# Nanobody variants against an Actinomycetes head-tail adaptor protein

The target is the head-tail adaptor protein from Actinomycetes: MSSADTIGLWHGIQRNTENASFAVNDIYRESDASVRVLLRVAAPEVQHHTLRIGETFPVRDETWKLAELTGWPSEDDWTVVLRRVTAASA

The starting nanobody, numbered sequentially along its chain: QVQLVETGGGLVQPGGSLRLSCTASGFPLRWWGMNWVRQAPGKGLEWLSSIRNWIGTTTYADSVKGRFTISRDNAKNTLYLQMNSLQPDDTAVYFCAREASVLSGSLFAYWGQGTQVTVSS

A model of the two together, with the target as the first chain:
Amino acid sequence: MSSADTIGLWHGIQRNTENASFAVNDIYRESDASVRVLLRVAAPEVQHHTLRIGETFPVRDETWKLAELTGWPSEDDWTVVLRRVTAASA
Amino acid sequence: QVQLVETGGGLVQPGGSLRLSCTASGFPLRWWGMNWVRQAPGKGLEWLSSIRNWIGTTTYADSVKGRFTISRDNAKNTLYLQMNSLQPDDTAVYFCAREASVLSGSLFAYWGQGTQVTVSS
């Protein structure tokens, strides 16, 4: 896995690639066993995704995954990790 | 790929000091909470210290508070444990461990191979 396949997002940051921009708008507990991440993706049109850990979402012709969340429920000391999936088998 | 490698262990006399290092590869160190854990001969795992993601708040087990200091150098992607006032009871294999994702069911997802610390006269 190269670093181009992995994006870290944290409180108050937008991360840009050559093809898209990413930001986390919200993280909330849906239930004792479920956390949701509200992700904003622009490529170039803005799409919003409400994701559980492990779920995938499209970015142009790529598939990305909400791979990990750490540090939460800290208000400002968490990390959301996104990973590109479609390049893994090539 | 994720890899953690501990170094800096060795033989030290009671009252001495050592600094352990844990070099991380495959991930940026401050994206996850990082931890030091030890295992004394014939004993279970003992959590020692944590440093949190971005802000880097530190916490310590009572057994090492005041003697051990966790820190990190994000530019070198390296975690440290400064150990002072070492005693024979501190003899153990010392591991660094990366925090698991929330809701994973595990506290730590990745571990280093460990480095031996022996405190003996």

All structures and outcomes here are computed predictions, not measurements.

1. After the L103I mutation in the binder's CDR3 loop, does binding to the target go down? Yes, it is predicted to go down. Isoleucine has the same atoms as leucine but branches closer to the backbone. Neither version can be placed reliably on the target, so contacts cannot explain the difference, and the starting design stays.

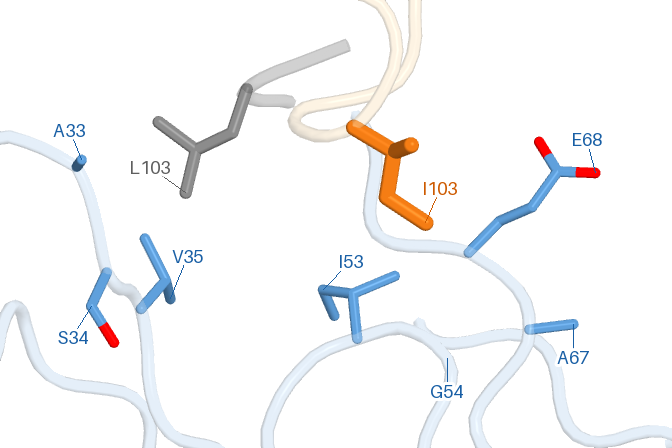
L103I, with the old side chain in gray, the new one in orange and target residues, including Ala33, Ser34 and Val35, in blue. Dashes in these pictures mark polar contacts in a single prediction; some don't hold up in repeat predictions, and the text doesn't count them.

2. Is the binder improved by V102L, one position earlier in CDR3? It appears not; predicted binding worsens. Leucine lengthens the hydrophobic side chain by a carbon, but the binder's position is uncertain both before and after, which leaves the cause open. Val102 is kept.

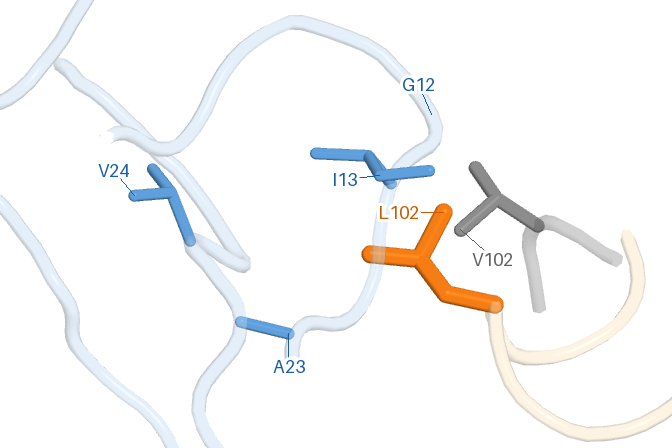
V102L near target Gly12, Ile13, Ala23 and Val24, with the old binder laid onto the new pose.

3. After L103F in CDR3, does the binder attach better than before? Yes, it is predicted to attach better. Where the Leu103 design has no dependable placement, Phe103 settles against Ala33, Ser34, Val35 and Trp72 of the target. Its ring probably reaches further across this largely nonpolar patch than leucine can. This variant becomes the best design so far.

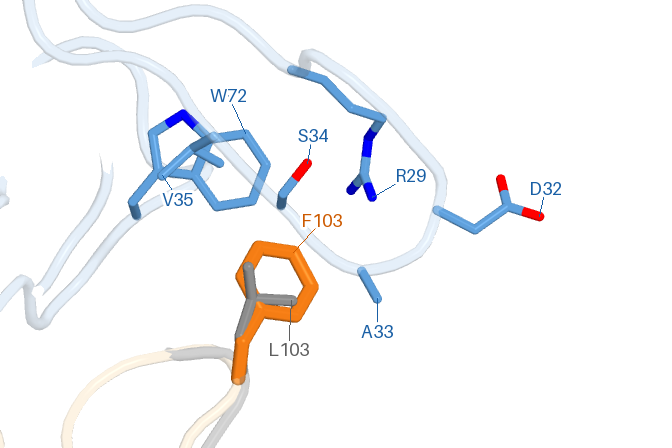
L103F with target Ala33, Ser34, Val35 and Trp72.

4. Does W54R, in CDR2, reduce how well the binder holds on? No, the modelled hold becomes firmer. Both Trp54 and Arg54 rest against target Trp10 and hydrogen-bond through their backbone to target Asp77. The mutation trades a hydrogen bond to target Thr79 for one to the backbone of target Asp76. A flexible, positively charged side chain plausibly suits this acidic loop, and Arg54 is carried forward.

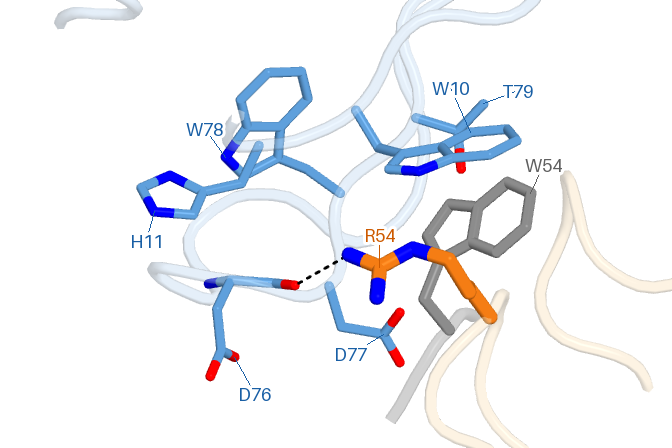
W54R with target Trp10, Asp76, Asp77 and Thr79.

5. Is the variant with N53E and R54N, both in CDR2, a weaker or stronger partner? Far weaker, the prediction says, and neither mutation is kept. Beforehand, Asn53 hydrogen-bonds to target Thr70 and Thr79 and lies against target Asp77, alongside Arg54. Afterwards the binder has no reliable placement. Adding a negative charge and removing a positive one beside an acidic loop may be the trouble, but the two mutations cannot be judged separately.

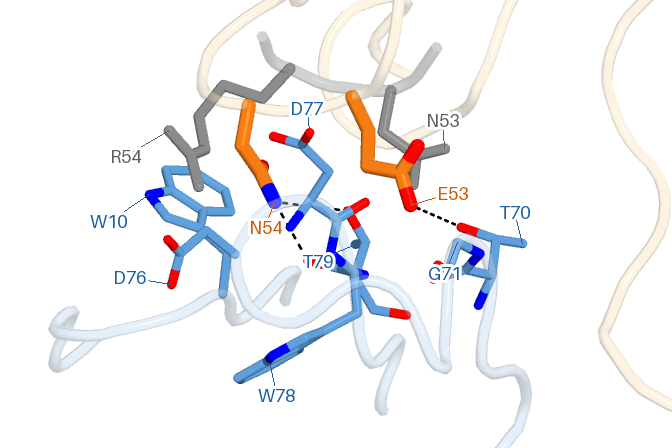
N53E and R54N with target Trp10, Thr70, Asp76, Asp77 and Thr79.

6. Does binding go down after P28L in CDR1? Yes, predicted binding falls steeply. Pro28 touches Met1 of the target, whereas with leucine the whole arrangement becomes uncertain. That small contact hardly explains so large a loss. Proline restricts the backbone, so it may also help hold CDR1 in shape, and it stays.

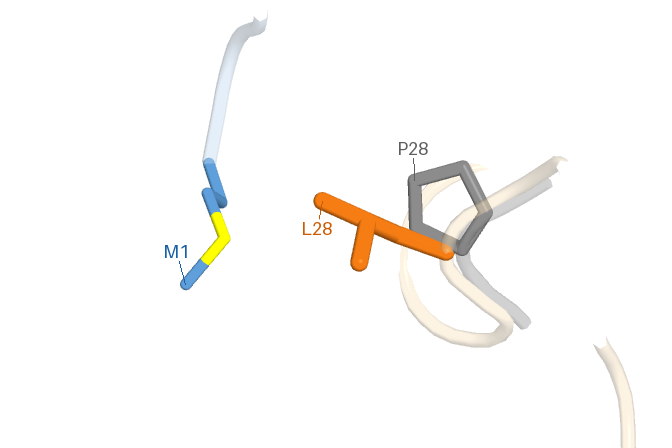
P28L with target Met1.

7. Is the binder improved by F103I in CDR3? It appears not; computed binding worsens greatly. The ring that meets target Ala33, Ser34, Val35 and Trp72 is gone, and no trustworthy complex emerges. Isoleucine has now fallen behind both leucine and phenylalanine here, which suggests that a short side chain branched near the backbone fits poorly. Phe103 remains.

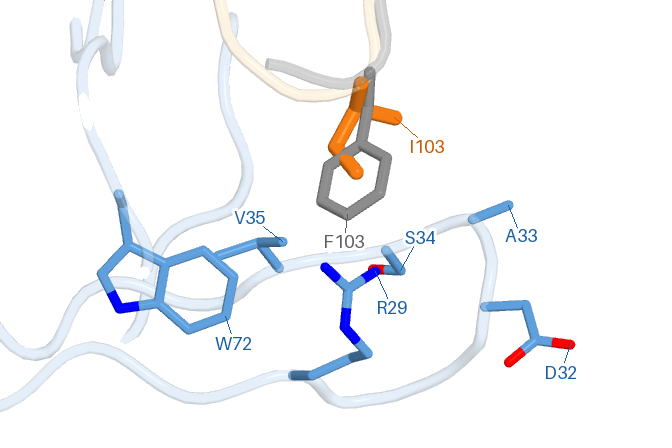
F103I with target Ala33, Ser34, Val35 and Trp72.

8. With P28N in CDR1 and R54L in CDR2, does the binder attach better? No, it is predicted to attach far less well, and both mutations are dropped. The variant gives up the proline next to target Met1 and the arginine that reaches target Trp10 and the acidic loop. Its position on the target is unresolved, and either mutation, or both, could be responsible.

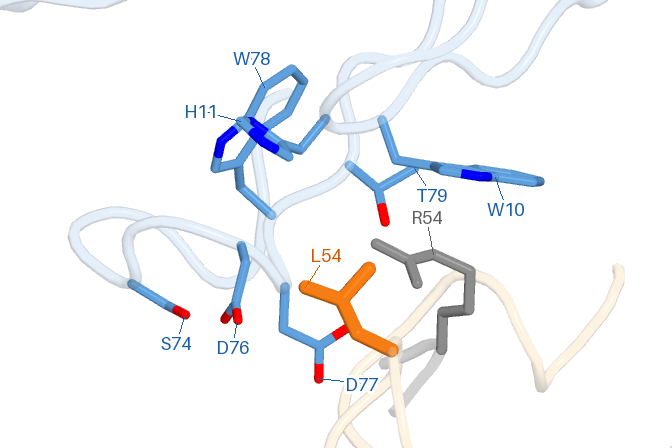
R54L near target Trp10, Asp76, Asp77 and Thr79, with the variant laid onto the earlier design's pose.

9. Do R30E and W32F, together in CDR1, loosen the binder's hold? No, the predicted hold becomes much firmer. Arg30 only grazes target Trp10 and Thr79, and Glu30 grazes just Thr79. Phe32 lies against target Glu68, Thr70 and Val81 as Trp32 does, but without the hydrogen bond to Glu68. These contacts do not explain the gain. The smaller ring may fit more easily, or the reversed charge may help, so neither mutation can take the credit alone. Both are carried forward.

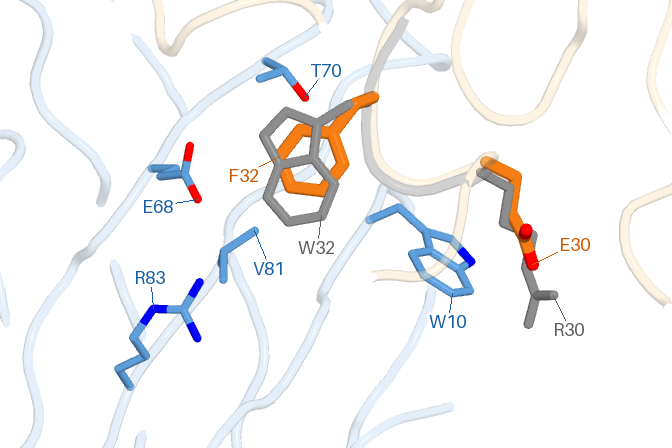
R30E and W32F with target Trp10, Glu68, Thr70 and Val81.

10. Does N53P in CDR2 make a weaker or stronger partner? A stronger one, by the prediction. Pro53 stays against target Asp77 but gives up asparagine's hydrogen bonds to target Thr70, Thr79 and the Asp77 backbone. Binder Trp31 also loses its backbone hydrogen bond to target Thr70 and its packing against Thr79 and Val81. In return, binder Arg52 meets target Asp77, binder Arg54 hydrogen-bonds to target Thr79, and binder Val102 reaches target Trp72. Proline may fix the loop in a shape that serves the other residues better, and it joins the best design so far.

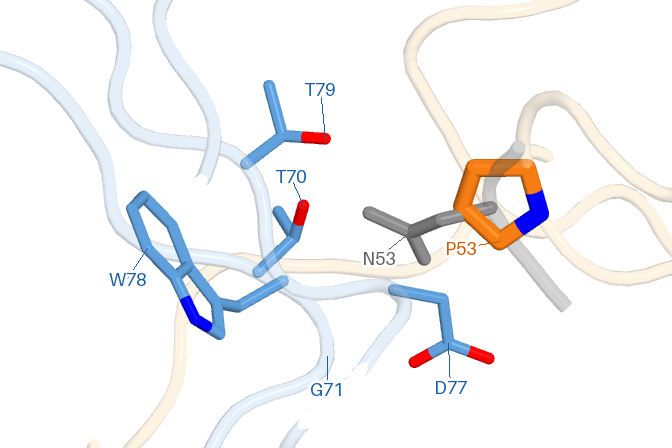
N53P with target Thr70, Asp77 and Thr79.

11. After F103M in CDR3, does binding go down? No, predicted binding stays about level. Met103 keeps the contact with target Ala33 but not those with Ser34, Val35 and Trp72, and binder Ser101 no longer leans on target Glu68. The contacts do not show why this costs so little; perhaps a long, flexible, nonpolar chain can stand in for the ring. With no clear gain, Phe103 is retained.

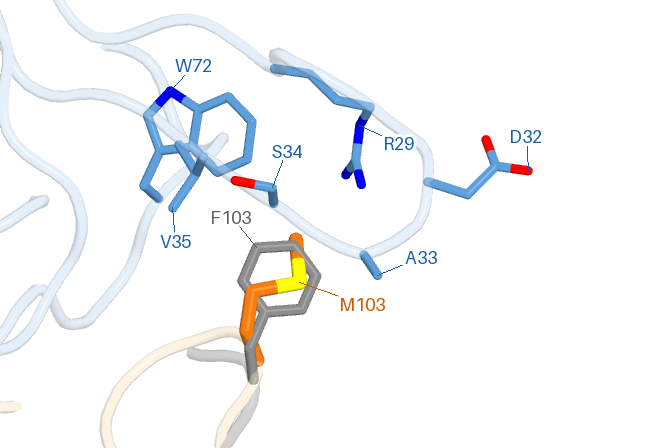
F103M with target Ala33, Ser34, Val35 and Trp72.

12. Is the binder improved by A100Q in CDR3? It appears not; modelled binding worsens. Alanine and glutamine alike only brush Leu69 and Thr70 of the target. The larger, polar side chain finds no new partner, but nothing in the contacts accounts for the decline. Ala100 stays.

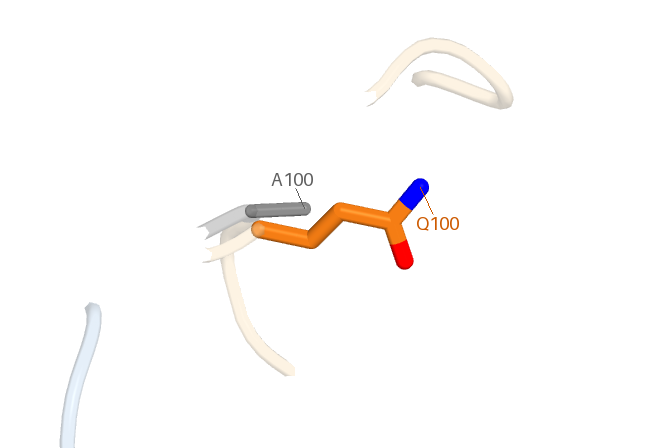
A100Q, with no target residue close enough to be drawn.

13. After W31F in CDR1, does the binder attach better than before? No, it is expected to attach less well. Trp31 spreads over target Met1, Thr6, Ile7, Gly8 and Trp10. Phe31 keeps the hydrogen bond from its backbone to target Thr79 but no longer reaches Thr6 or Ile7. Binder Phe32 gains a contact with target Thr79, and binder Arg54 a hydrogen bond to the backbone of target Asp76. These apparently do not make up for the smaller ring, and Trp31 is kept.

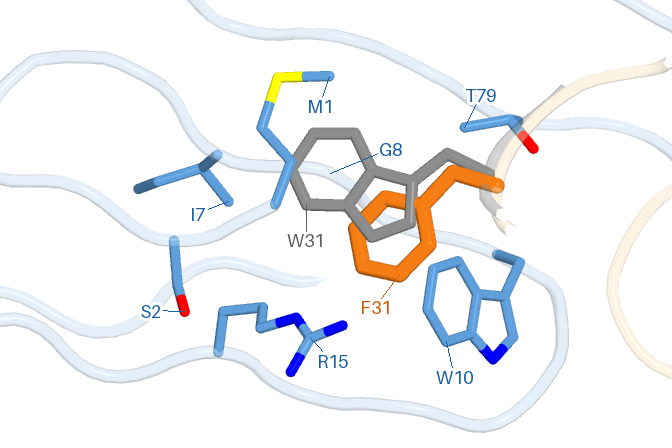
W31F with target Met1, Ile7, Gly8, Trp10 and Thr79.

14. Does A100K in CDR3 reduce the binder's hold? No, the computed hold is essentially unaffected. Lys100 skims target Thr70, where alanine skims Leu69 as well. Binder Ser101 exchanges its hydrogen bond to the backbone of target Leu69 for one to Glu68, and binder Arg54 gains one to the backbone of target Asp76. Binder Val102 picks up target Thr70, while binder Phe103 loses target Trp72. These shifts seem to cancel, and the mutation is not adopted.

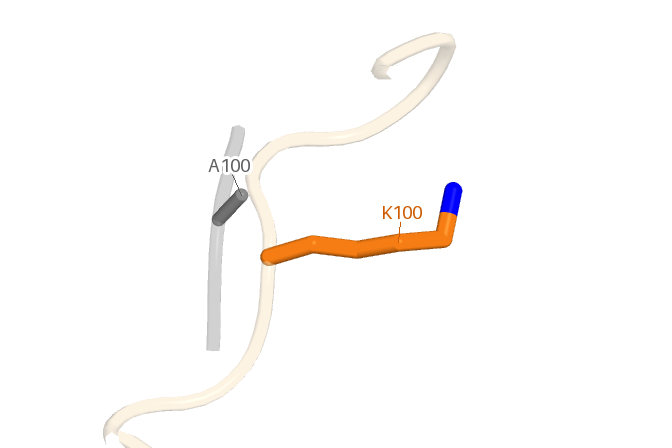
A100K, with no target residue near enough to appear.

15. Is the A100S variant a weaker or stronger partner? Apparently neither, in the prediction. Serine adds a hydroxyl group but makes the same glancing contact with target Leu69 and Thr70 as alanine. This CDR3 side chain seems to contribute little directly, and Ala100 remains.

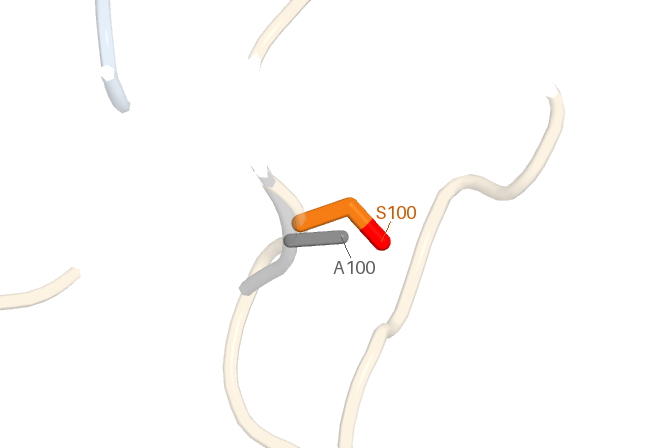
A100S, with no target residue within drawing range.

16. Does binding go down after W31Y in CDR1? Yes, it is predicted to go down. Tyr31 adds a hydrogen bond to target Arg15, and it keeps the packing against target Met1, Gly8 and Trp10 and its own backbone's bond to Thr79. Like phenylalanine, however, it loses target Thr6 and Ile7. The shared loss suggests that the breadth of tryptophan's double ring matters more than the added polar contact, and Trp31 stays.

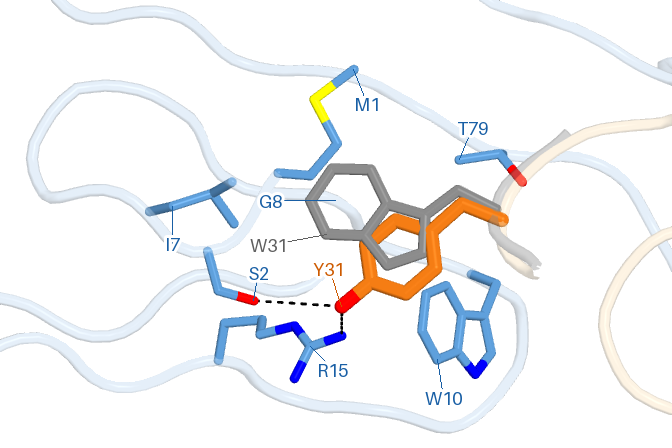
W31Y with target Met1, Ile7, Gly8, Trp10 and Arg15.

17. Is the binder improved by R54I in CDR2? It appears not; predicted binding worsens sharply. Ile54 still rests on target Trp10, but its side chain cannot make arginine's hydrogen bonds to target Thr79 and the Trp78 backbone. Nonpolar contact alone therefore seems insufficient, and the loss of positive charge near the acidic loop may add to the cost. Arg54 is retained.

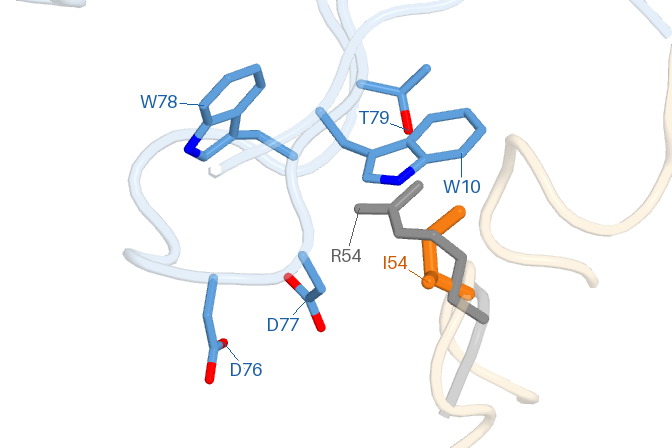
R54I with target Trp10, Asp76, Asp77, Trp78 and Thr79.

The best design overall is variant 10, which carries R30E, W32F, N53P, W54R and L103F. Its interface is modelled with confidence, and it is predicted to bind far better than the starting nanobody.

Its sequence: QVQLVETGGGLVQPGGSLRLSCTASGFPLEWFGMNWVRQAPGKGLEWLSSIRPRIGTTTYADSVKGRFTISRDNAKNTLYLQMNSLQPDDTAVYFCAREASVFSGSLFAYWGQGTQVTVSS

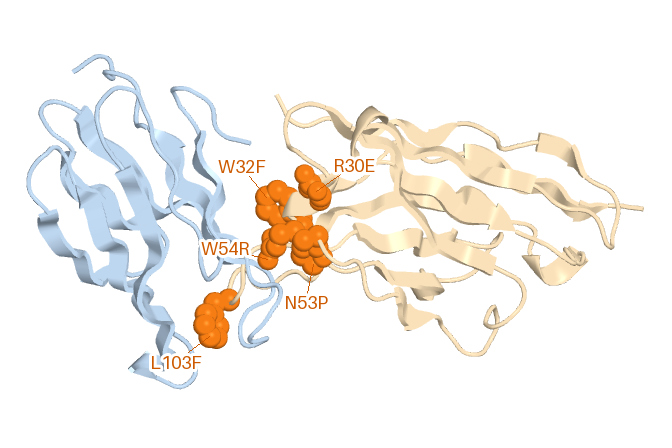
The whole final complex, with the target in pale blue, the binder in pale orange and the side chains that differ from the start as orange spheres.

What, then, does this target want from a binder? In CDR1, the predictions favor a broad tryptophan at 31 to cover target Met1, Thr6, Ile7, Gly8 and Trp10, and a proline at 28 beside Met1. They also favor Phe32, against target Thr70 and Val81, together with Glu30, though these are tested only as a pair.

In CDR2, they favor proline at 53 and a long, positive hydrogen-bond donor at 54, where arginine lies on target Trp10 and bonds to Thr79 and the Trp78 backbone. In CDR3, they favor a far-reaching nonpolar side chain at 103: phenylalanine covers target Ala33, Ser34, Val35 and Trp72, and methionine does about as well with less contact. Binder Val102 pairs its backbone with that of target Leu69 and touches Trp72. Salt bridges from binder Arg52 to target Asp77 and from binder Arg98 to target Glu68, with contacts from binder Glu99 and Ser101, complete the modelled interface, although no variant tests those four positions.

The predictions argue against single rings at 31, leucine at 28 and isoleucine at 54 or 103, and less certainly against leucine at 102 and a more negative CDR2. At position 100, serine and lysine are tolerated without benefit, and glutamine is best avoided.